Nanobody Substitutions at a Mixed Helix and Strand Surface of an Arginine Repressor

The target is an arginine repressor from metagenomic sequence, a member of a family that controls arginine metabolism genes. The site poses a problem in two parts. Its helices present mostly aliphatic and sulfur-containing side chains, with several alanines and a glycine among them, so a binder must bury greasy surface without overfilling the places where the target's side chains are small. Beside them runs a strand whose backbone can hydrogen bond, and a few charged residues lie close by. The binder is a nanobody, a single antibody domain that reaches its target through three loops, CDR1 to CDR3. All structures and binding outcomes described here are computed; none has been measured.

Target sequence: MTSFDYAQNIVVLRTMPGLASAACAAIDGMEISGLVGSLAGDDTAILIMRDTGMAESFCSEIHKML
Starting nanobody: QVQLQESGGGLVQAGGSLRLSCAASGSSFLILQNGWYRQAPGKQRELLASITYNGKTKYADSVKDRFTISRDNAKNTVYLQINSLKPEDTAVYYCNSLSIGPALEVGEYWGQGTQVTVSS

This is the structural model for those sequences.
Amino acid sequence: MTSFDYAQNIVVLRTMPGLASAACAAIDGMEISGLVGSLAGDDTAILIMRDTGMAESFCSEIHKML
Amino acid sequence: QVQLQESGGGLVQAGGSLRLSCAASGSSFLILQNGWYRQAPGKQRELLASITYNGKTKYADSVKDRFTISRDNAKNTVYLQINSLKPEDTAVYYCNSLSIGPALEVGEYWGQGTQVTVSS
């Protein structure tokens, strides 16, 4: 299952139930280039990137680190 | 997925120091953030310090002058240096991680804890 995906400049992140807010806070603390903001639900977080290229790069870098 | 093992606890005299370690193991994971917590008998677990993957730290006001969190990315290990220990620091100390696993899902993982006992 690919839990990281993007649509244009939007990255969708899946989390364990109740963890979306903590994930967003941690990601904000990493000061990632191109991250405009984030919104947390319960088990899903949405990251707004400045453009599609940055969304793709974010997903690619996370996948490479795994 | 991610397994955490704390070490470095023990019995120490007031005024002494300990260095707690939290080693992370498992396959294909990325740690976004680690935290150190403690829980004294009859009390709720409290957050003491946290550190992000890129090194940004935060501390509880109660410990910020005495405790230092750090990390060694090459060893997947997070440390908590605890100085000027007082009897009221006696507790079980836990580490956790907020990590992305192979399914690209973010999860929270905890170690089993290490006992710190401070004698007067």

Numbering is sequential along each chain. In the starting model, binder L30 in CDR1 rests against target M65, and Q33 against A26. In CDR2, T52 and K56 lie on target G29, while N54 contacts M30 and hydrogen bonds to its backbone. CDR3 does most of the work: L98 covers target L19 and A22, I100 and L104 meet F4 and L66, and E105 and V106 run along the strand around T15. This design is the first parent.

With I100L + E105L in place, binding is predicted to fall sharply. In the parent, I100 packs against target F4, I62 and L66, while E105 covers T15 and M16 and its side chain hydrogen bonds to the M16 backbone. The mutant has no reliable modelled placement, so its new contacts cannot be read. Leucine at 105 cannot hydrogen bond through its side chain, which may contribute, but the pair is not separated. The parent stands.

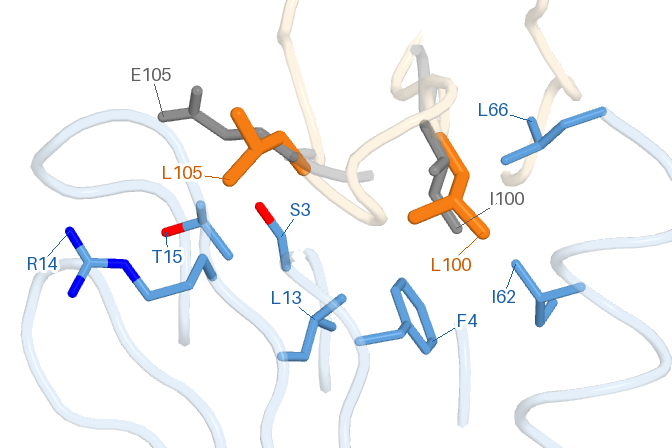
Close-up of I100L and E105L laid onto the earlier design's pose, with old side chains gray, new ones orange and target residues including F4, T15 and I62 blue. Only one of the repeated predictions is pictured each time, with dashes for its possible hydrogen bonds; a bond that most other predictions lack is treated as absent in the text.

Introducing L30F + L98R into the binder is predicted to decrease its affinity for the target by a large margin. L30 sits on target M65, and L98 on L19 and A22. Again the model does not settle on a binding arrangement. A plausible cost is the charge of R98, which would face an aliphatic surface, although L30F may also matter. The parent is unchanged.

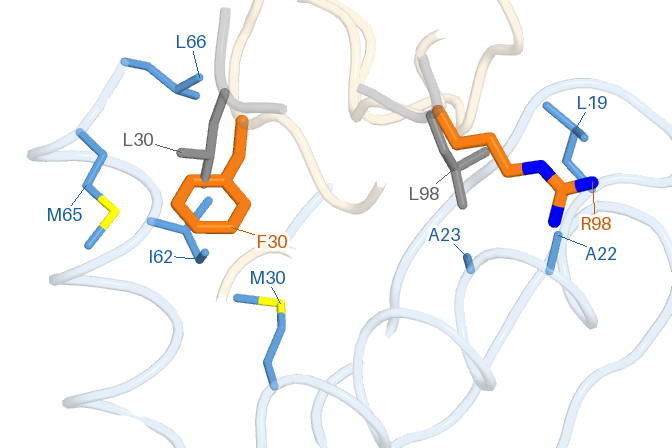
Close-up of L30F and L98R laid onto the earlier design's pose, near target residues L19, A22 and M65.

The mutant T52N + G101L + V106L has a predicted affinity far lower than the parent's. T52 lies on target G29 and G101 only grazes L66, but V106 packs against L13, T15 and A23 and pairs backbone to backbone with R14 and M16. No dependable interface is predicted for the mutant. Added bulk at 101 or 106 may be to blame; the data do not say which. The parent is retained.

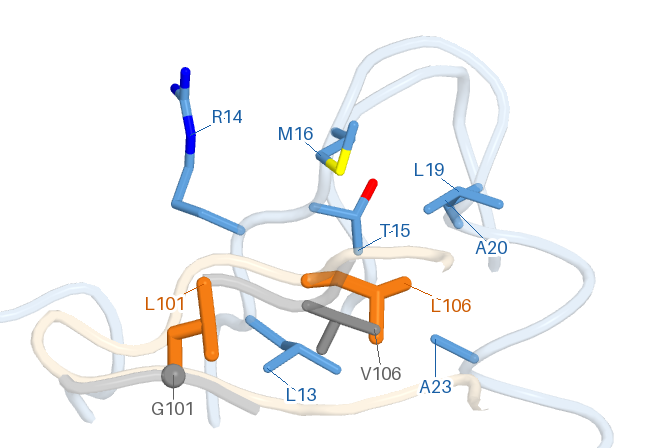
Close-up of G101L and V106L laid onto the earlier design's pose, near target residues L13, T15 and A23.

With L30I + L104F in place, the target is predicted to be engaged better than by the parent. I30 keeps M65 and adds target I62 and L66. F104 keeps S3, F4 and L66 and reaches H63, but gives up T2 and the backbone hydrogen bond to S3. The broader hydrophobic contact at 30 may help, though the two substitutions are not tested apart. This mutant becomes the parent.

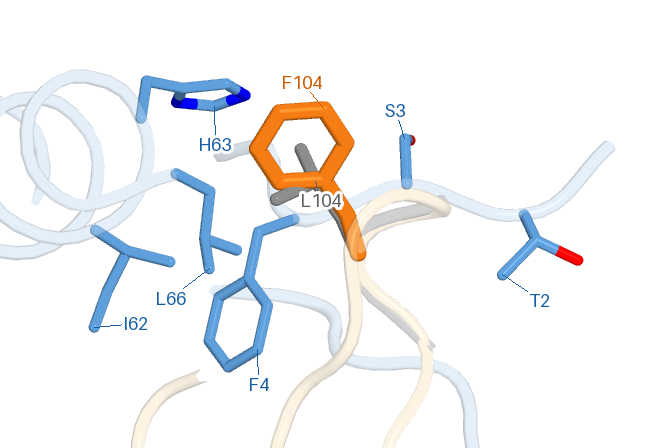
Close-up of L104F beside target residues S3, F4, H63 and L66.

With S28I + K56N + F104M in place, binding is predicted to fall sharply. I28, like S28, only skims target L66. N56 exchanges packing on G29 for side-chain hydrogen bonds to the backbone of G29 and M30. M104 recovers backbone hydrogen bonding with S3 but loses contact with F4 and H63. L32 and T52 gain M30, Y53 gains M65, and Y109 loses M16. These gains and losses do not explain so large a drop. The parent stays as it was.

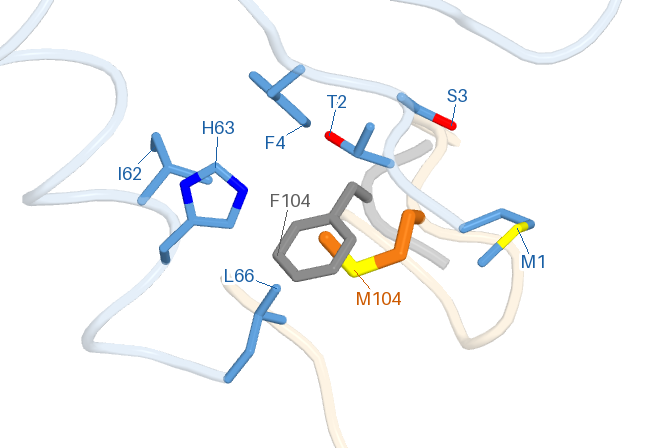
Close-up of F104M beside target residues S3, F4, H63 and L66.

Introducing N54K + L98I + E105Y into the binder is predicted to increase its affinity for the target by a large margin. K54 gives up N54's hydrogen bond to the M30 backbone but still packs on M30 and now reaches target E31, an oppositely charged partner that may favor lysine. I98 holds A22 and adds A26. Y105 covers R14 as well as T15 and M16, and its side chain hydrogen bonds to the M16 backbone. Nearby, L32 now meets A26, I27 and M30, while Q33 loses A26, I100 loses F4 and F104 loses S3. The three substitutions share the credit, and the mutant becomes the parent.

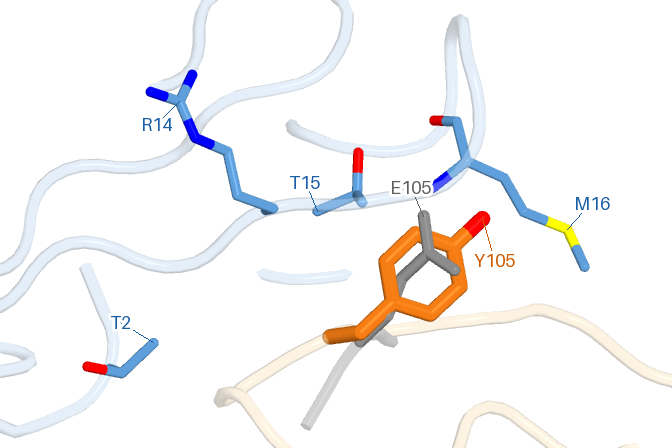
Close-up of E105Y beside target residues R14, T15 and M16.

The mutant F29L + I30T has a predicted affinity far lower than the parent's. Residue 29 merely brushes target L66 before and after. T30 hydrogen bonds through its side chain to the M65 backbone and still packs on M65, but loses I62 and L66. Threonine is more polar than isoleucine, which may suit this greasy patch poorly, even though Y53, I100 and P102 pick up M65, I62 and L66 respectively. The parent is kept.

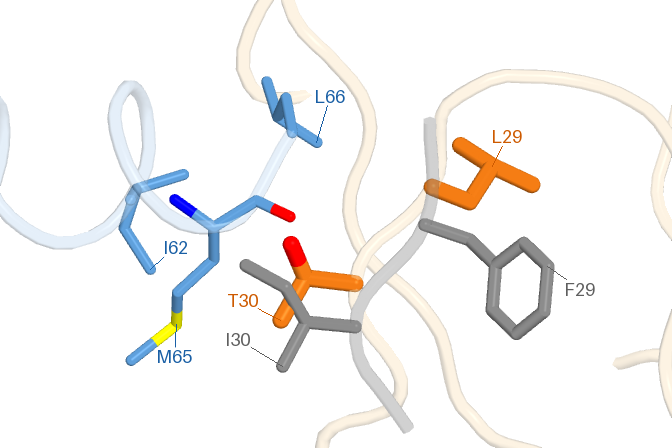
Close-up of F29L and I30T beside target residues I62, M65 and L66.

With I100T + P102H + F104N in place, the target is predicted to be engaged far worse than by the parent. I100 and P102 make only light contact in this parent, but F104 is now heavily buried: it packs against target D5, V11, L13, F58, C59, I62 and H63 and pairs through its backbone with R14. The mutant's position on the target cannot be modelled with confidence. Polar asparagine is probably a poor replacement in such surroundings, though the other two substitutions may add to the loss. The parent remains.

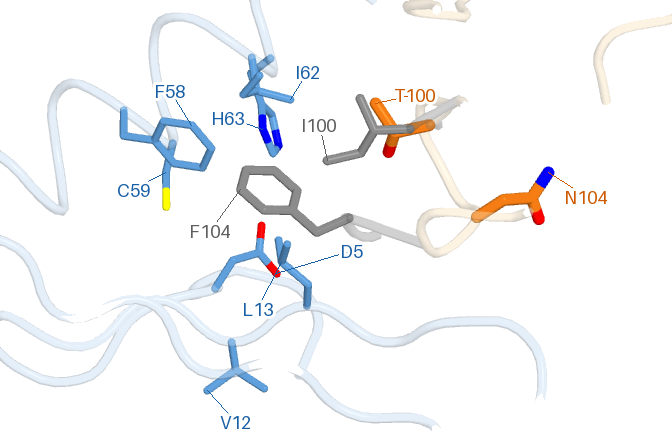
Close-up of I100T and F104N laid onto the earlier design's pose, near target residues D5, L13, F58 and I62.

With I100L + G107A in place, binding is predicted to stay level. L100 packs more firmly on target I62, and A107 settles on M16, which G107 only grazes. Y53 gains M65, while I98 loses A26 and Y109 loses M16. Gains and losses may simply offset one another. The parent is not replaced.

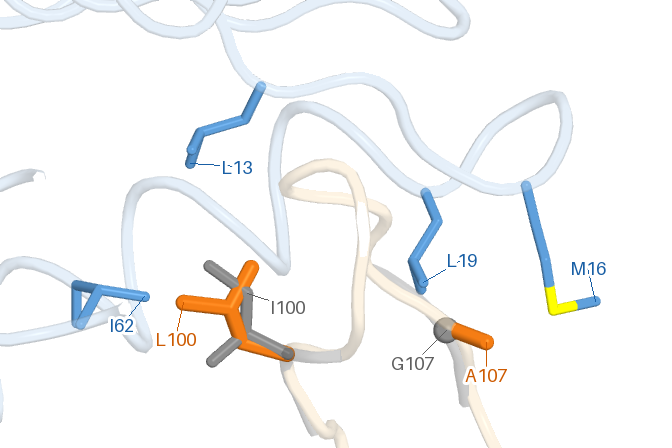
Close-up of I100L and G107A beside target residues L13, M16, L19 and I62.

Introducing L32I + T52S + F104L into the binder is predicted to increase its affinity for the target. I32 keeps A26 and M30 but drops I27, and S52 stays on G29. L104 retains D5, L13, I62 and the backbone pairing with R14, while giving up V11, F58, C59 and H63. Q33 regains A26 and I100 packs properly on I62. The contact changes run both ways and do not clearly explain the gain, which belongs to the set. This mutant is the new parent.

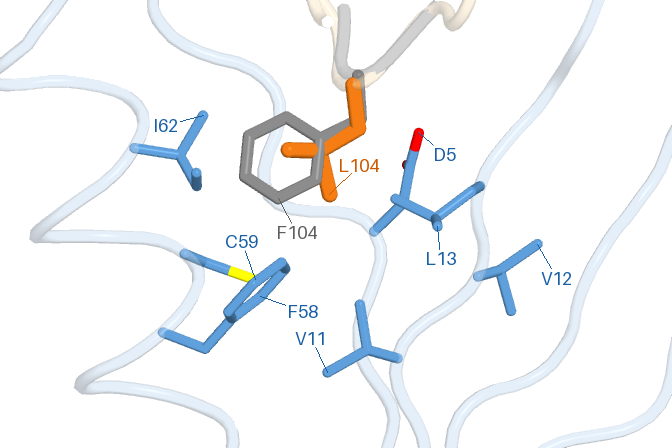
Close-up of F104L beside target residues D5, L13, F58 and I62.

The mutant S52W + Y105F has a predicted affinity lower than the parent's. W52 adds packing on target A26 and a side-chain hydrogen bond to its backbone, while keeping G29. F105 still covers R14, T15 and M16 but lacks the hydroxyl and loses the hydrogen bond to M16. I32 gains I27, but Y53 loses M30 and K54 loses both M30 and E31. The bulk of tryptophan may disturb its CDR2 neighbors. The parent is unchanged.

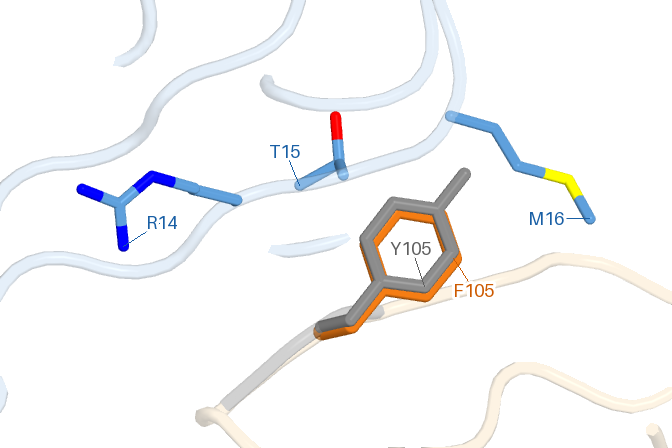
Close-up of Y105F beside target residues R14, T15 and M16.

With I32V + S52Y + V106H in place, the target is predicted to be engaged far worse than by the parent. I32 touches A26 and M30, S52 touches G29, and V106 packs on L13, T15 and A23 while its backbone pairs with R14 and M16. None of this can be traced in the mutant, whose predicted placement is unreliable. Histidine at 106 is larger and more polar than valine, a likely but unisolated cost. The parent holds.

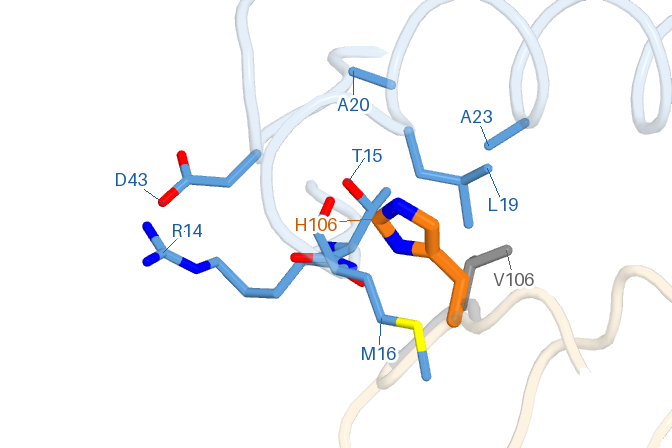
Close-up of V106H laid onto the earlier design's pose, near target residues R14, T15, M16 and A23.

With Y53P + L104V + Y105F in place, binding is predicted to fall sharply. P53 still rests on target M30. V104 keeps I62 but loses D5, L13 and the backbone pairing with R14, and F105 keeps its packing without the hydrogen bond to M16. S52 also leaves G29, and K54 leaves M30 and E31. Valine's smaller side chain may fill the space at 104 less well, but the three changes arrive together. The parent is retained.

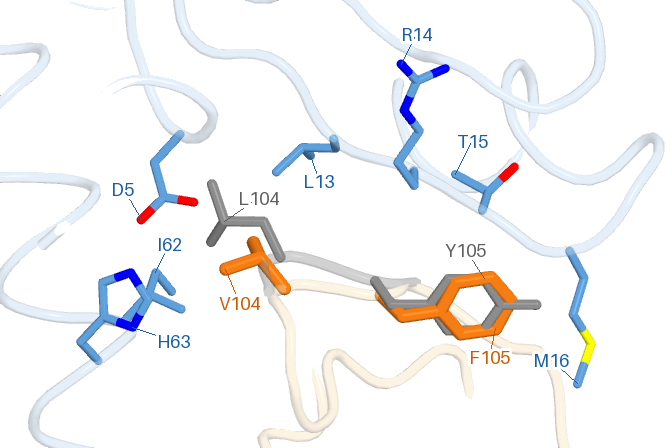
Close-up of L104V and Y105F beside target residues D5, L13, M16 and I62.

Introducing Y53R + I98L + G107R into the binder is predicted to decrease its affinity for the target. R53 stays on M30, L98 trades target A26 for L19, and R107 packs on M16. I32 gains I27, while S52 and Y105 gain side-chain hydrogen bonds to the backbones of G29 and T15. Against this, K54 loses E31 and Y109 loses M16. The contacts do not single out a cause. The parent stays in place.

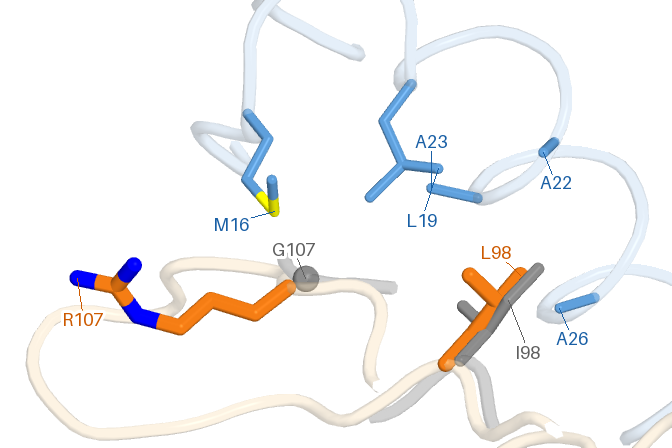
Close-up of I98L and G107R beside target residues M16, L19, A22 and A26.

The mutant V106L + G107P has a predicted affinity far lower than the parent's. V106 is the residue packed on L13, T15 and A23, and G107 passes lightly over M16 and L19. No trustworthy pose emerges for the mutant. Both new side chains are larger than the ones they replace, which may be too much for this stretch, though neither is tested alone. The parent is kept.

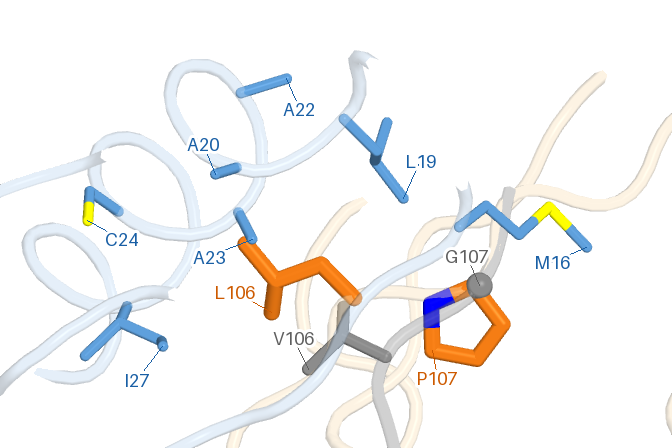
Close-up of V106L and G107P laid onto the earlier design's pose, near target residues M16, L19 and A23.

With I30V + S52I + Y105M in place, the target is predicted to be engaged far worse than by the parent. V30 keeps M65 and L66 but loses I62, and I52 adds M30 to G29. M105 holds R14 and T15 but loses M16 altogether, both packing and hydrogen bond. K54 also loses E31, and I98 loses A26. Methionine lacks tyrosine's aromatic ring and hydroxyl, a plausible part of the loss. The parent remains.

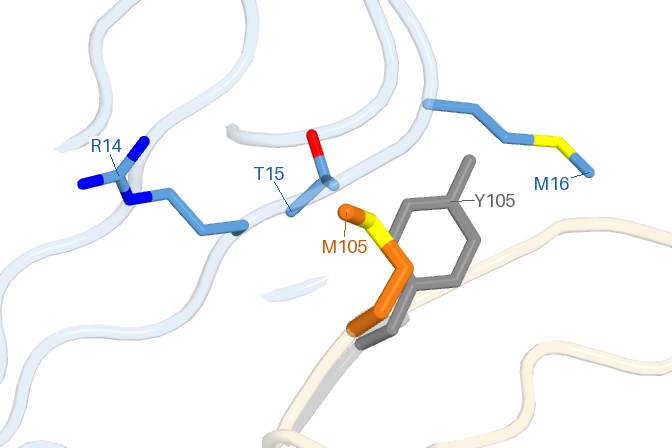
Close-up of Y105M beside target residues R14, T15 and M16.

With I100L + A103Y + Y105W in place, binding is predicted to stay level. L100 packs on target I62 as I100 does, and residue 103 only skims D5 in either form. W105 covers R14, T15 and M16 but drops the hydrogen bond to the M16 backbone, and I32 gains I27. The large aromatic surface of tryptophan may make up for the missing bond. The parent is not replaced.

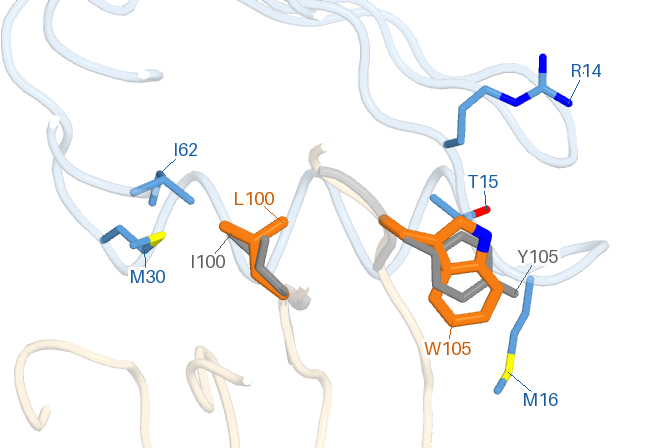
Close-up of I100L and Y105W beside target residues R14, T15, M16 and I62.

Introducing S28Q + K56E + I98Y into the binder is predicted to decrease its affinity for the target by a large margin. S28 barely meets L66 and K56 has no steady partner in this parent, whereas I98 packs on A22 and A26. The mutant's interface cannot be modelled reliably. Tyrosine may be too large for the space I98 occupies, but the other substitutions are not excluded. The parent is unchanged.

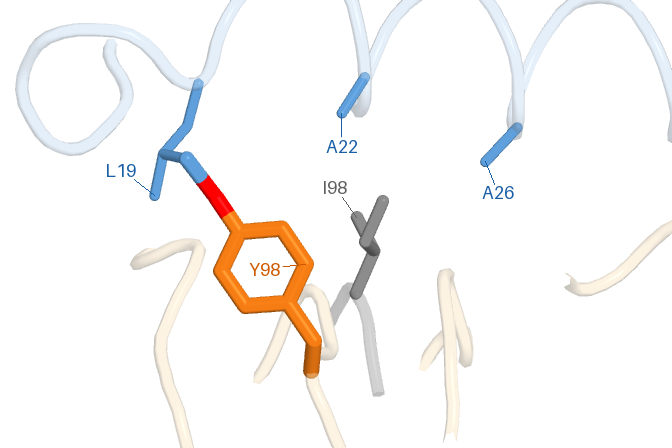
Close-up of I98Y near target residues L19, A22 and A26.

The mutant I100G + Y105F has a predicted affinity far lower than the parent's. I100 packs on target I62, and Y105 covers R14, T15 and M16 with a hydrogen bond to the M16 backbone. The modelled complex is too uncertain to show what replaces these contacts. Glycine has no side chain with which to cover I62, a likely contributor alongside the lost tyrosine hydroxyl. The parent stands, and with this mutant the series ends.

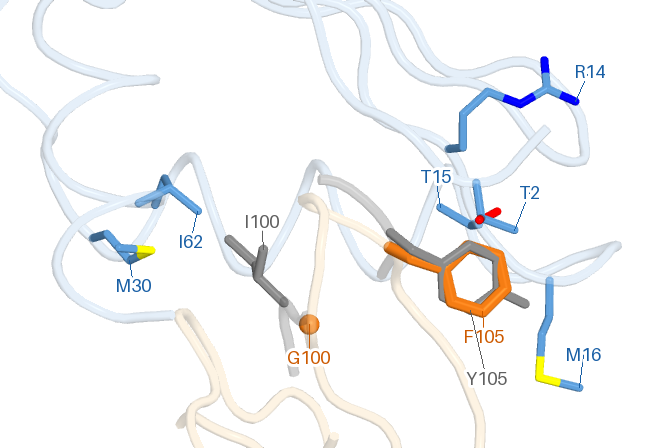
Close-up of I100G and Y105F beside target residues R14, T15, M16 and I62.

The best design overall is therefore the mutant that introduced L32I + T52S + F104L. Relative to the starting nanobody it carries L30I, L32I, T52S, N54K, L98I and E105Y; position 104 is leucine again, having passed through phenylalanine. Its predicted binding is far better than that of the start.

Best design: QVQLQESGGGLVQAGGSLRLSCAASGSSFIIIQNGWYRQAPGKQRELLASISYKGKTKYADSVKDRFTISRDNAKNTVYLQINSLKPEDTAVYYCNSISIGPALYVGEYWGQGTQVTVSS

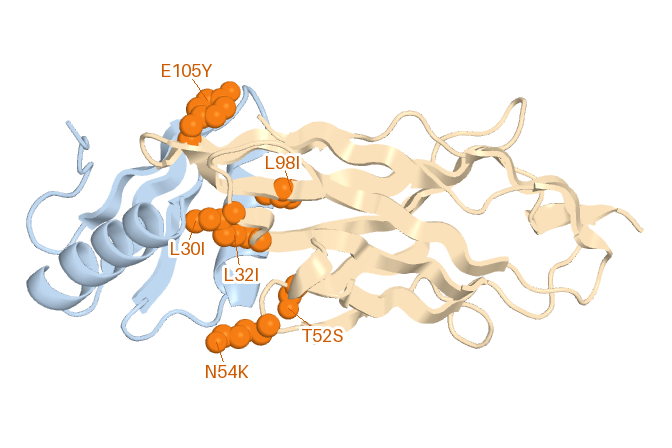
The whole final complex, with the target pale blue, the binder pale orange and the side chains that differ from the start shown as orange spheres.

Taken together, the predictions favor a binder that covers the target's helices with fitted aliphatic side chains and lays CDR3 along its strand. At binder position 30, isoleucine spans target I62, M65 and L66; the mutants with phenylalanine, threonine or valine there all fare worse, though always with other changes. Position 98, over A22 and A26, favors isoleucine, and the mutants bringing arginine or tyrosine do badly. Position 100 needs an aliphatic side chain for I62: leucine serves about as well as isoleucine in the improved designs, while threonine and glycine appear only in mutants that fail.

Position 104 favors leucine in the best design, against D5, L13 and I62; phenylalanine served an earlier parent, but asparagine, methionine and valine coincide with large losses. Position 105 favors a large aromatic side chain over R14, T15 and M16. Tyrosine adds a hydrogen bond, and tryptophan holds level without it, so the bond seems useful rather than essential; phenylalanine occurs only in weaker mutants, never alone. Valine at 106 is best left in place, since every mutant with leucine or histidine there is predicted to bind far worse.

In CDR2, a small residue at 52 suits target G29, and lysine at 54 can reach M30 and the acidic E31. What to avoid, with the doubt that combined substitutions leave, is charge against the alanines, polar groups in the greasy pocket around I62, and added bulk at 52 or 106.